Side-chain recognition between a nanobody and a bacterial DUF4332 domain-containing protein

The surface that this nanobody covers on its target, a bacterial DUF4332 domain-containing protein, has three kinds of chemistry. An exposed loop offers backbone groups and polar side chains, a set of arginines supplies positive charge, and a largely helical patch presents leucines and a histidine. All structures and binding effects described here are computed, and none has been measured.

Target sequence: MSGGDQGHPREWNDLPQSFRQERIDLEKAGIRCWEALRDLDDLQLSRLVRGGRSSPRNLNRLRGIATLVCELDLAPQDAALLMHAGIASRRALADCTPEQLVRQTGRLQRSLGIARPGSVDLPMAKAWIQQARQLRN

Starting nanobody sequence: DVQLQESGGGLVQAGGSLRLSCAASGSIRGFNEIGWWRQAPGKEREFVARIDDDGDTELADSVKGRFTISIDSAENTLALQMNRLKPEDTAVYYCFADLIVDYWGQGTQVTVSS

A model of the two together, with the target as the first chain:
């Protein structure tokens, strides 16, 4: 997953292998961009689960990532980091302090064995939080 | 980066068994999914088995009843027990894990002779 141009609709290039069945089922259903994934409703989600090999848990994770990508104009890997660190919405991000965000994302990255636990640094955290707060209006 | 290191591959006669292990540099339970894929010569990499973060397991239809996937929490390792091996199981076996991006081991060769 690479950061790309910020135009819409924004297509994904790649998804982690844990989402391979979801990618197949989504693409067969004509869902190929982050905006369409964000807008996946519960009826469509249920149909993908019953009619394919997608799991409801993974589809919900993808929808959460897509929401952050679209609302905050984040690279997909940054949205995934936030979501898995427990920051799954613009409001949740806006309510963080920069120090909390650095600690929370760093804790996740250290538990995964990533050698650089400070990959979300204080300036980056401040920028993301400011962006989230600005969009609340 | 996450480090994944496979071991336990080798040459075995059809009907035999092998046990693969994958050691991880971080907590093996911290991933959305951890598991095994394999790639035979001239073929696409294919799914073998996984454990997700709820502890639910899935095996490919071609290996059900023969392979078992497990985590040894004390050793922080993922294992694949492979029984009743067939020549069709010959492949490079890759440990994989993901959460944010895919992490892959370097692979270990399994060769099943007739």
């Amino acid at each position: 997953m690479s950061g790309g141009d910020q135009g819409h609709p924004r297509e994904w290039n790649d998804l982690p292998q844990s989402f391979r069945q979801e990618r197949i089922d989504l693409e067969k259903a004509g869902i190929r961009c982050w905006e369409a994934l964000r807008d996946l409703d519960d009826l469509q989600l249920s149909r993908l689960v019953r009619g394919g090999r997608s799991s409801p848990r993974n589809l919900n994770r993808l929808r959460g990532i897509a929401t952050l990508v679209c609302e905050l104009d984040l690279a997909p890997q940054d949205a995934a980091l936030l979501m898995h660190a427990g920051i799954a919405s613009r409001r949740a991000l806006a309510d963080c302090t920069p120090e909390q965000l650095v600690r929370q994302t760093g804790r996740l990255q250290r538990s995964l064995g990533i050698a650089r636990p400070g990959s979300v640094d204080l300036p980056m955290a401040k920028a993301w939080i400011q962006q989230a707060r600005q969009l609340r209006n | 980066d996450v480090q994944l290191q496979e071991s336990g591959g080798g040459l075995v006669q059809a009907g035999g068994s092998l046990r693969l292990s994958c050691a991880a540099s971080g907590s093996i339970r911290g991933f959305n999914e951890i598991g095994w894929w394999r790639q035979a010569p001239g073929k696409e990499r294919e799914f073998v088995a996984r454990i997700d973060d709820d502890g639910d397991t899935e095996l490919a239809d071609s290996v059900k009843g023969r392979f078992t996937i497990s985590i040894d929490s004390a050793e922080n390792t993922l294992a694949l027990q492979m029984n009743r091996l067939k020549p069709e199981d010959t492949a490079v076996y890759y440990c994989f894990a993901d959460l944010i991006v895919d992490y892959w081991g370097q692979g270990t060769q399994v060769t099943v002779s007739s």

Residues are numbered sequentially along each chain, without an antibody numbering scheme. At the start, the nanobody's Asp98 and Asp102 in CDR3 hold the target loop at Pro16, Gln17 and Ser18. Acidic residues in CDR1 and CDR2 pair with the target's Arg20, Arg53, Arg57 and Arg61, while the nanobody's Phe31, Leu99 and Ile100 cover the helical patch. Each variant is made from and compared with the template, meaning the best design so far.

The Glu58 to Asp variant is predicted to bind the target about as well as the template. In CDR2, Glu58 forms a salt bridge with the target's Arg53. Aspartate keeps the charge but is one methylene shorter, and it loses the bridge and only grazes the target's Arg20. The nanobody's Phe96 also loses its contact with the target's Gln17. Neither interaction seems decisive here, and the template keeps Glu58.

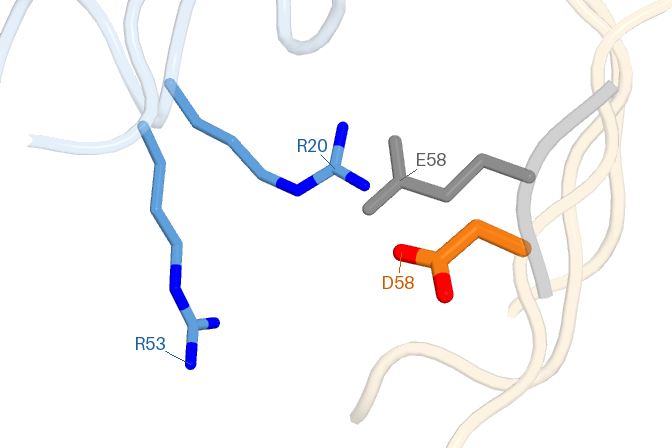
Glu58 to Asp near Arg20 and Arg53, with the old side chain in gray, the new one in orange and the target's residues in blue. In every panel, a dashed line is a polar contact in that particular model; some don't hold up in repeat predictions, and the text doesn't count them.

In the predictions, Gly30 to Ala appears to boost binding. Glycine at this CDR1 position makes only marginal contact with the target's Leu112, whereas alanine rests against the target's Ser111. Nearby, the nanobody's Ser25 gains a hydrogen bond to the target backbone at Gly113. The methyl group may both fill a small space and restrain a flexible loop. Ala30 enters the template.

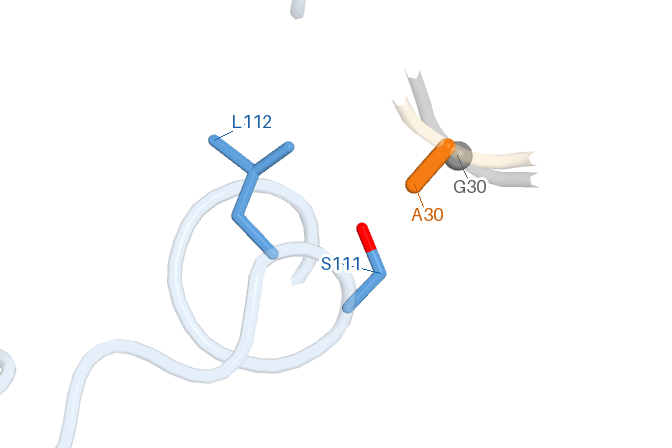
Gly30 to Ala, with the target's Ser111 and Leu112.

When the binder is modified by Asp54 to Glu, its computed affinity holds steady. Asp54 in CDR2 forms a salt bridge with the target's Arg57. Glutamate preserves the bridge and also lays its longer chain against the arginine, but the added contact brings no evident benefit. The template is unchanged.

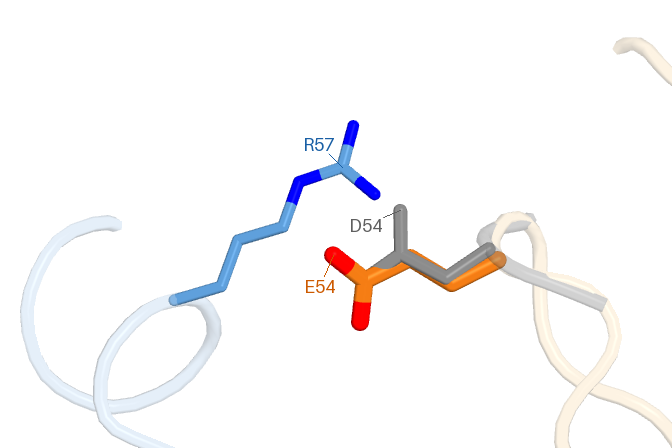
Asp54 to Glu beside the target's Arg57.

With Arg50 to Ser, the modelled interaction is reinforced. Arg50 in CDR2 places a positive charge close to the target's Arg20, while the small, neutral serine hardly reaches that residue. The gain probably comes from relief of repulsion, an example of how an interface can improve without acquiring a new bond. Ser50 is carried forward.

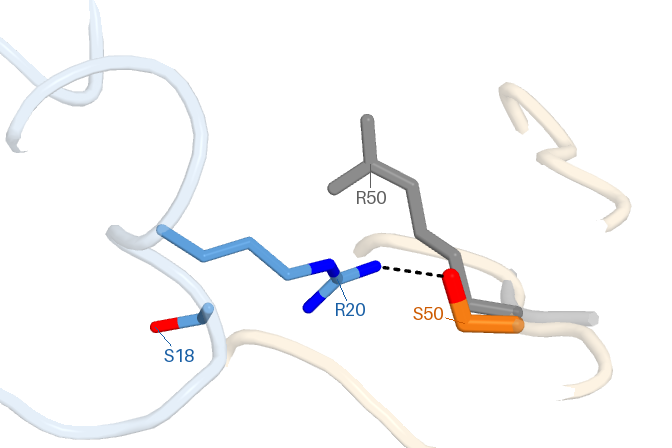
Arg50 to Ser, with the target's Ser18 and Arg20.

According to the structural model, Asp98 to Ser increases binding to the target. The CDR3 aspartate lies against the target's Pro16 and Ser18 and hydrogen-bonds to both the backbone and side chain of Ser18. Serine gives up the proline contact, keeps the interactions with Ser18 and adds a hydrogen bond to the target backbone at Gln17. A compact hydroxyl can donate as well as accept hydrogen bonds and costs less to remove from water than a carboxylate, which may explain its fit to this loop. Ser98 joins the template.

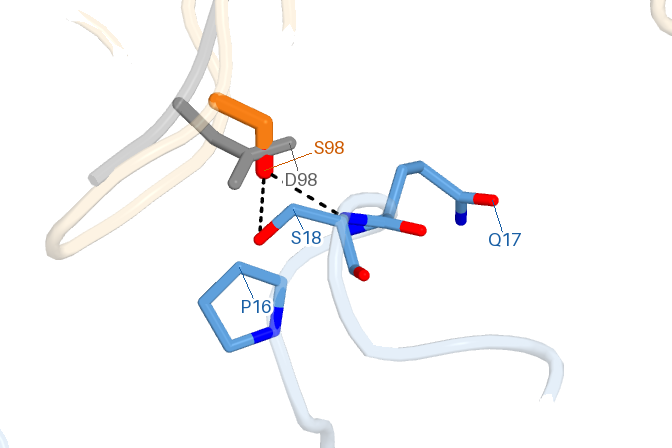
Asp98 to Ser beside the target's Pro16, Gln17 and Ser18.

The Val101 to Arg variant is expected to bind about as well as the template. Valine at this CDR3 position sits against the target's Gln77, whereas arginine merely brushes that residue and the target's Pro16. Tolerance of so different a side chain suggests that the valine contact contributes little. Val101 stays.

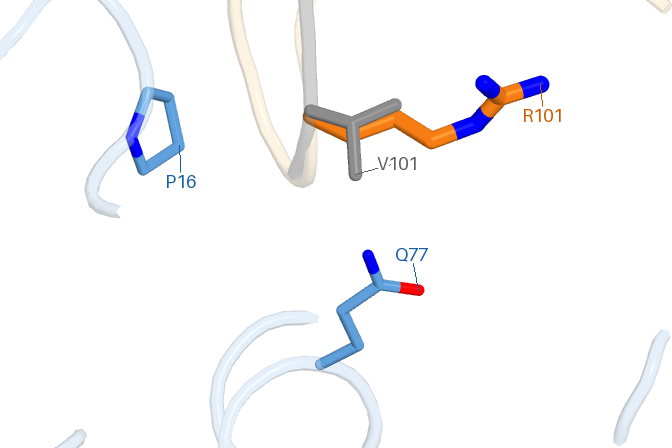
Val101 to Arg, with the target's Pro16 and Gln77.

In the calculations, Leu99 to Val appears to be neutral. Leucine in CDR3 lies against the target's His84 and Leu112, and the smaller valine reaches the same partners. The helical patch seems to accept more than one size of aliphatic side chain. The template retains Leu99.

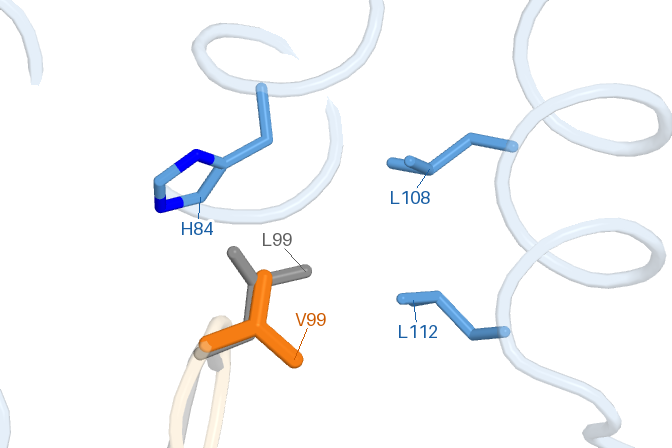
Leu99 to Val, with the target's His84, Leu108 and Leu112.

When Asp102 to Trp is introduced, predicted affinity falls sharply. Asp102 in CDR3 fits against the target's Pro16 and Gln17 and hydrogen-bonds to the Gln17 backbone. With tryptophan, the nanobody cannot be placed reliably on the target, so no new contacts can be described. A bulky indole plausibly forfeits the hydrogen bond and crowds the loop. Asp102 is kept.

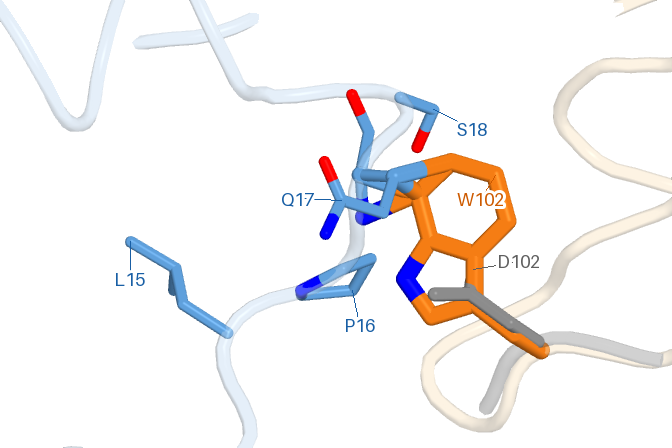
Asp102 to Trp, with the target's Leu15, Pro16, Gln17 and Ser18.

With Asn32 to Asp and Ser98 to Asp together, the modelled interaction is severely undermined. Asn32 in CDR1 hydrogen-bonds to the target's Ser18, Asn58 and Arg61 and rests against Ser18; aspartate trades this network for a salt bridge with Arg61. Asp98 regains contact with the target's Pro16 but loses the bond to the Gln17 backbone. Elsewhere, the nanobody's Asp54 loses its bridge to the target's Arg57, and its Ile100 parts from the target's Ala80. Undoing the earlier gain at position 98 probably contributes, but the two effects cannot be separated. Neither substitution is retained.

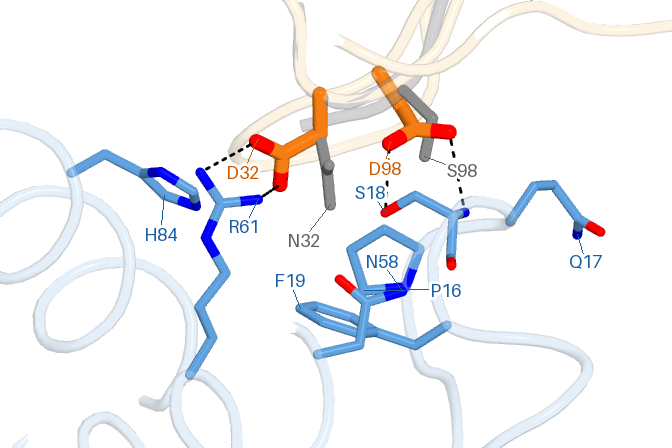
Asn32 to Asp and Ser98 to Asp, with target residues including Gln17, Ser18, Asn58 and Arg61.

According to the model, Asn32 to Lys greatly decreases binding. Lysine lies against the target's Ser18 and Arg61 but makes none of the asparagine's hydrogen bonds, and it brings a positive charge close to Arg61. Repulsion and lost polar contacts are likely causes, the former recalling the nanobody's original Arg50. Asn32 remains in the template.

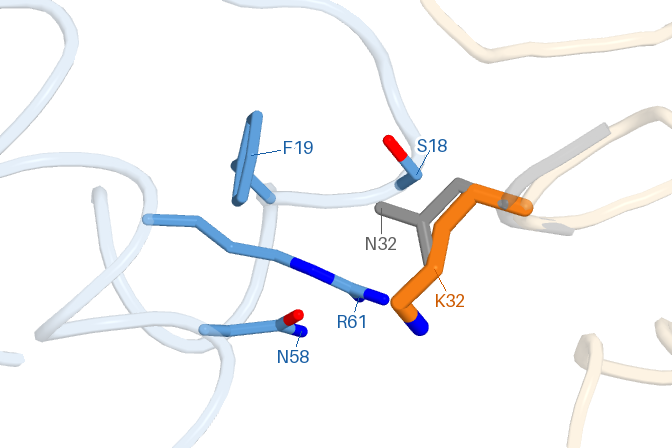
Asn32 to Lys, with the target's Ser18, Phe19, Asn58 and Arg61.

The variant combining Asp54 to Glu and Leu99 to Ile is predicted to bind the target better. Glu54 lies along the target's Arg57 without the salt bridge that aspartate makes, and Ile99 meets the target's His84 and Leu112 just as leucine does. The nanobody's Asn32 loses its close fit to the target's Ser18 and its hydrogen bond to Arg61. These contacts do not explain the gain. Glu54 alone is neutral on an earlier template, which hints at a role for the shape of isoleucine, but Ile99 is not tested alone and the credit belongs to the pair. Both enter the template.

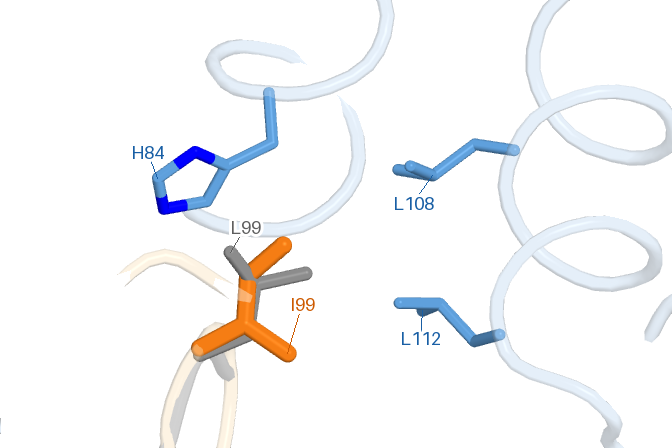
Leu99 to Ile, with the target's His84, Leu108 and Leu112.

As computed, Ser27 to Asn appears to be neutral for binding. This CDR1 residue forms a backbone-to-backbone hydrogen bond with the target's Ser111, and the bond persists with asparagine. A contact made through the main chain can be indifferent to a modest change of side chain, as seems to be the case here. Ser27 stays.

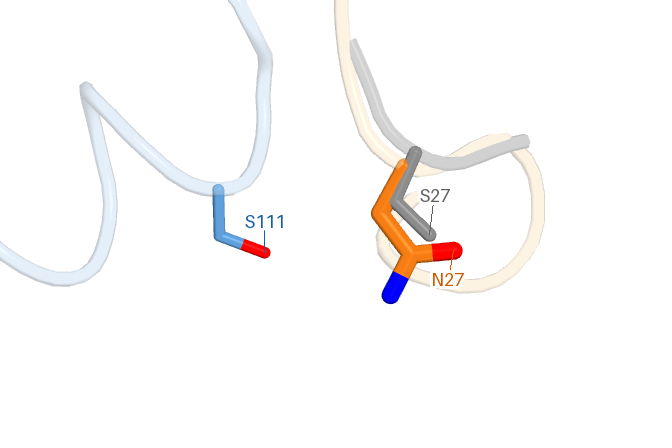
Ser27 to Asn beside the target's Ser111.

When the binder is modified by Asp102 to Tyr, its predicted affinity falls steeply. Aspartate has a defined place against the target's Pro16 and Gln17, with a hydrogen bond to the backbone, but the tyrosine variant's position on the target is too uncertain to interpret. The similar results for tyrosine and tryptophan suggest that this site has little tolerance for a large ring, although they do not distinguish added bulk from loss of the carboxylate. The template keeps Asp102.

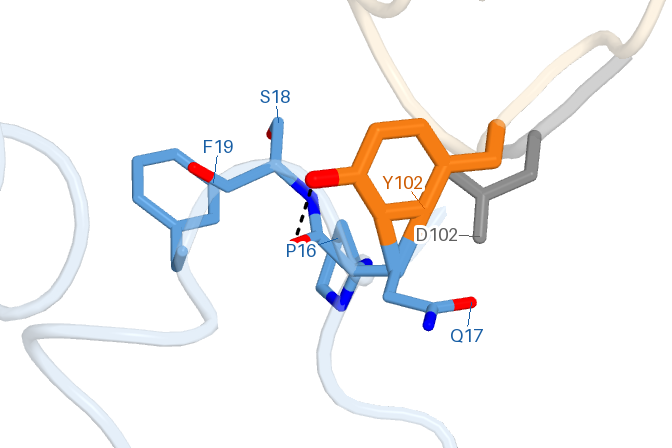
Asp102 to Tyr, with the target's Pro16, Gln17, Ser18 and Phe19.

With Asn32 to Asp and Ser98 to Asp, now on the template containing Glu54 and Ile99, the computed interaction is again greatly weakened. Here Asn32 only skims the target, and Asp32 gains a salt bridge with the target's Arg61 and a hydrogen bond to its His84. The nanobody's Asp102 also gains a hydrogen bond to the target's Gln17. Asp98, however, exchanges serine's close contact and backbone bond with Gln17 for contact with Pro16. The new bonds give no obvious reason for so large a loss; one possibility is the cost of burying two more carboxylates near the same loop. The pair is set aside.

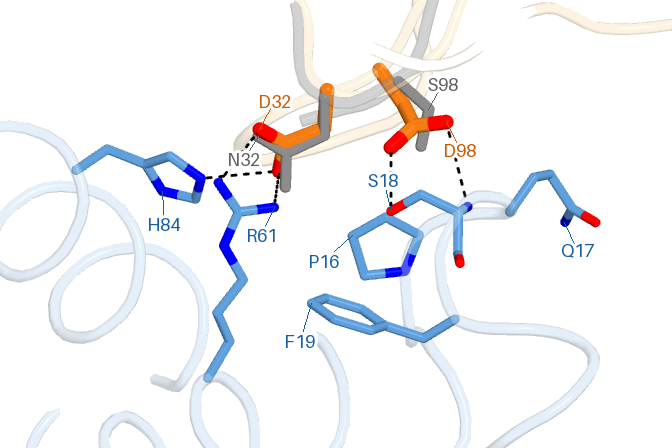
Asn32 to Asp and Ser98 to Asp, with target residues including Gln17, Ser18, Arg61 and His84.

According to the structural model, Ser98 to Phe greatly decreases binding to the target. The ring spreads across the target's Pro16, Ser18 and Phe19, but serine's hydrogen bonds to Gln17 and Ser18 disappear. Nonpolar contact apparently cannot compensate for leaving the loop's polar groups without their partner. Ser98 is retained.

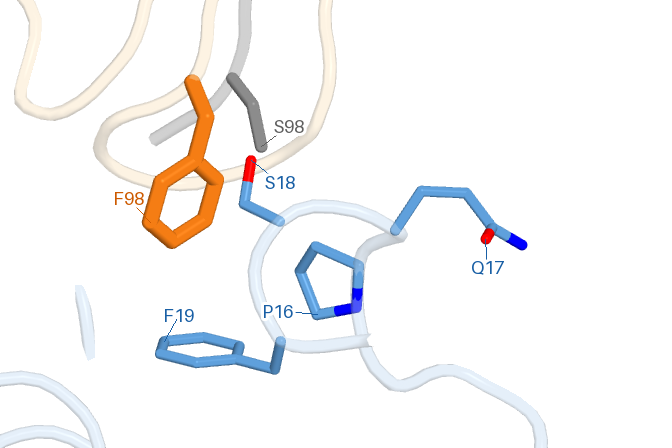
Ser98 to Phe, with the target's Pro16, Gln17, Ser18 and Phe19.

The Phe96 to Tyr variant and the template are predicted to bind about equally. Either ring at this CDR3 position rests on the target's Gln17, and the tyrosine hydroxyl adds a hydrogen bond to the target's Arg20. That bond may do little more than replace bonds to water. Phe96 stays.

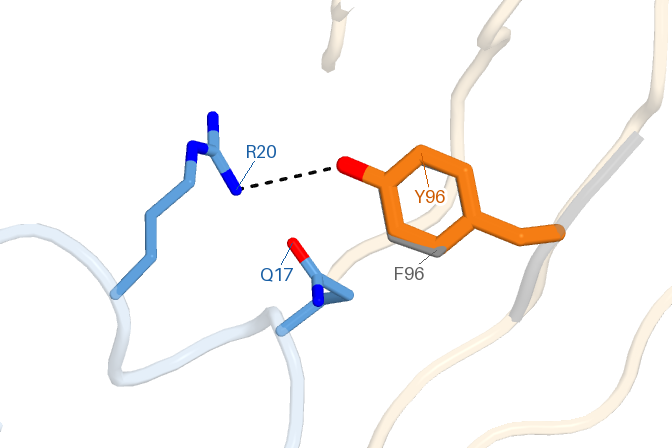
Phe96 to Tyr, with the target's Gln17 and Arg20.

The best design overall carries Gly30 to Ala, Arg50 to Ser, Asp54 to Glu, Asp98 to Ser and Leu99 to Ile. It is predicted to bind far better than the starting nanobody, and its interface is modelled with confidence.

Final nanobody sequence: DVQLQESGGGLVQAGGSLRLSCAASGSIRAFNEIGWWRQAPGKEREFVASIDDEGDTELADSVKGRFTISIDSAENTLALQMNRLKPEDTAVYYCFASIIVDYWGQGTQVTVSS

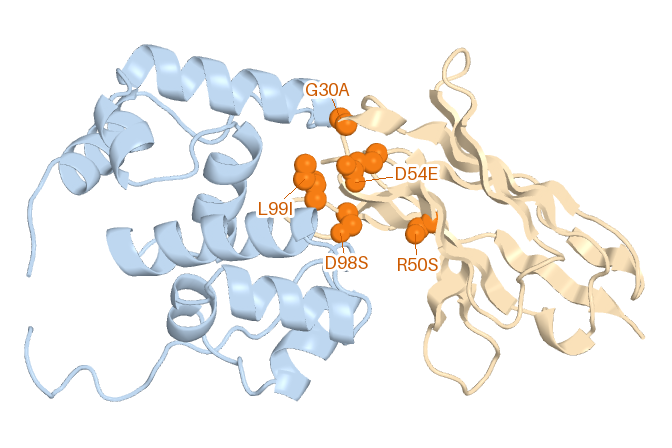
The whole final complex, with the target in pale blue, the nanobody in pale orange and the side chains that differ from the start as orange spheres.

Against the target loop from Pro16 to Ser18, the predictions favor short polar side chains that bond to the backbone: serine at nanobody position 98 and aspartate at 102. The nanobody's Trp37 and Phe96 support them by resting on the target's Gln17. Opposite the target's arginines, the predictions favor the acidic set of Glu33, Asp53, Glu54 and Glu58, together with a small neutral residue at 50 and asparagine at 32. On the helical patch, they favor alanine at nanobody position 30 and a branched aliphatic residue at 99, best as isoleucine paired with Glu54, alongside the unchanged Phe31 and Ile100.

The features to avoid in the nanobody are aromatic rings at 98 or 102, positive charge at 32 or 50, and aspartates at 32 and 98 together. Although this target surface is rich in arginine, an extra salt bridge or hydrogen bond does not by itself ensure better predicted binding.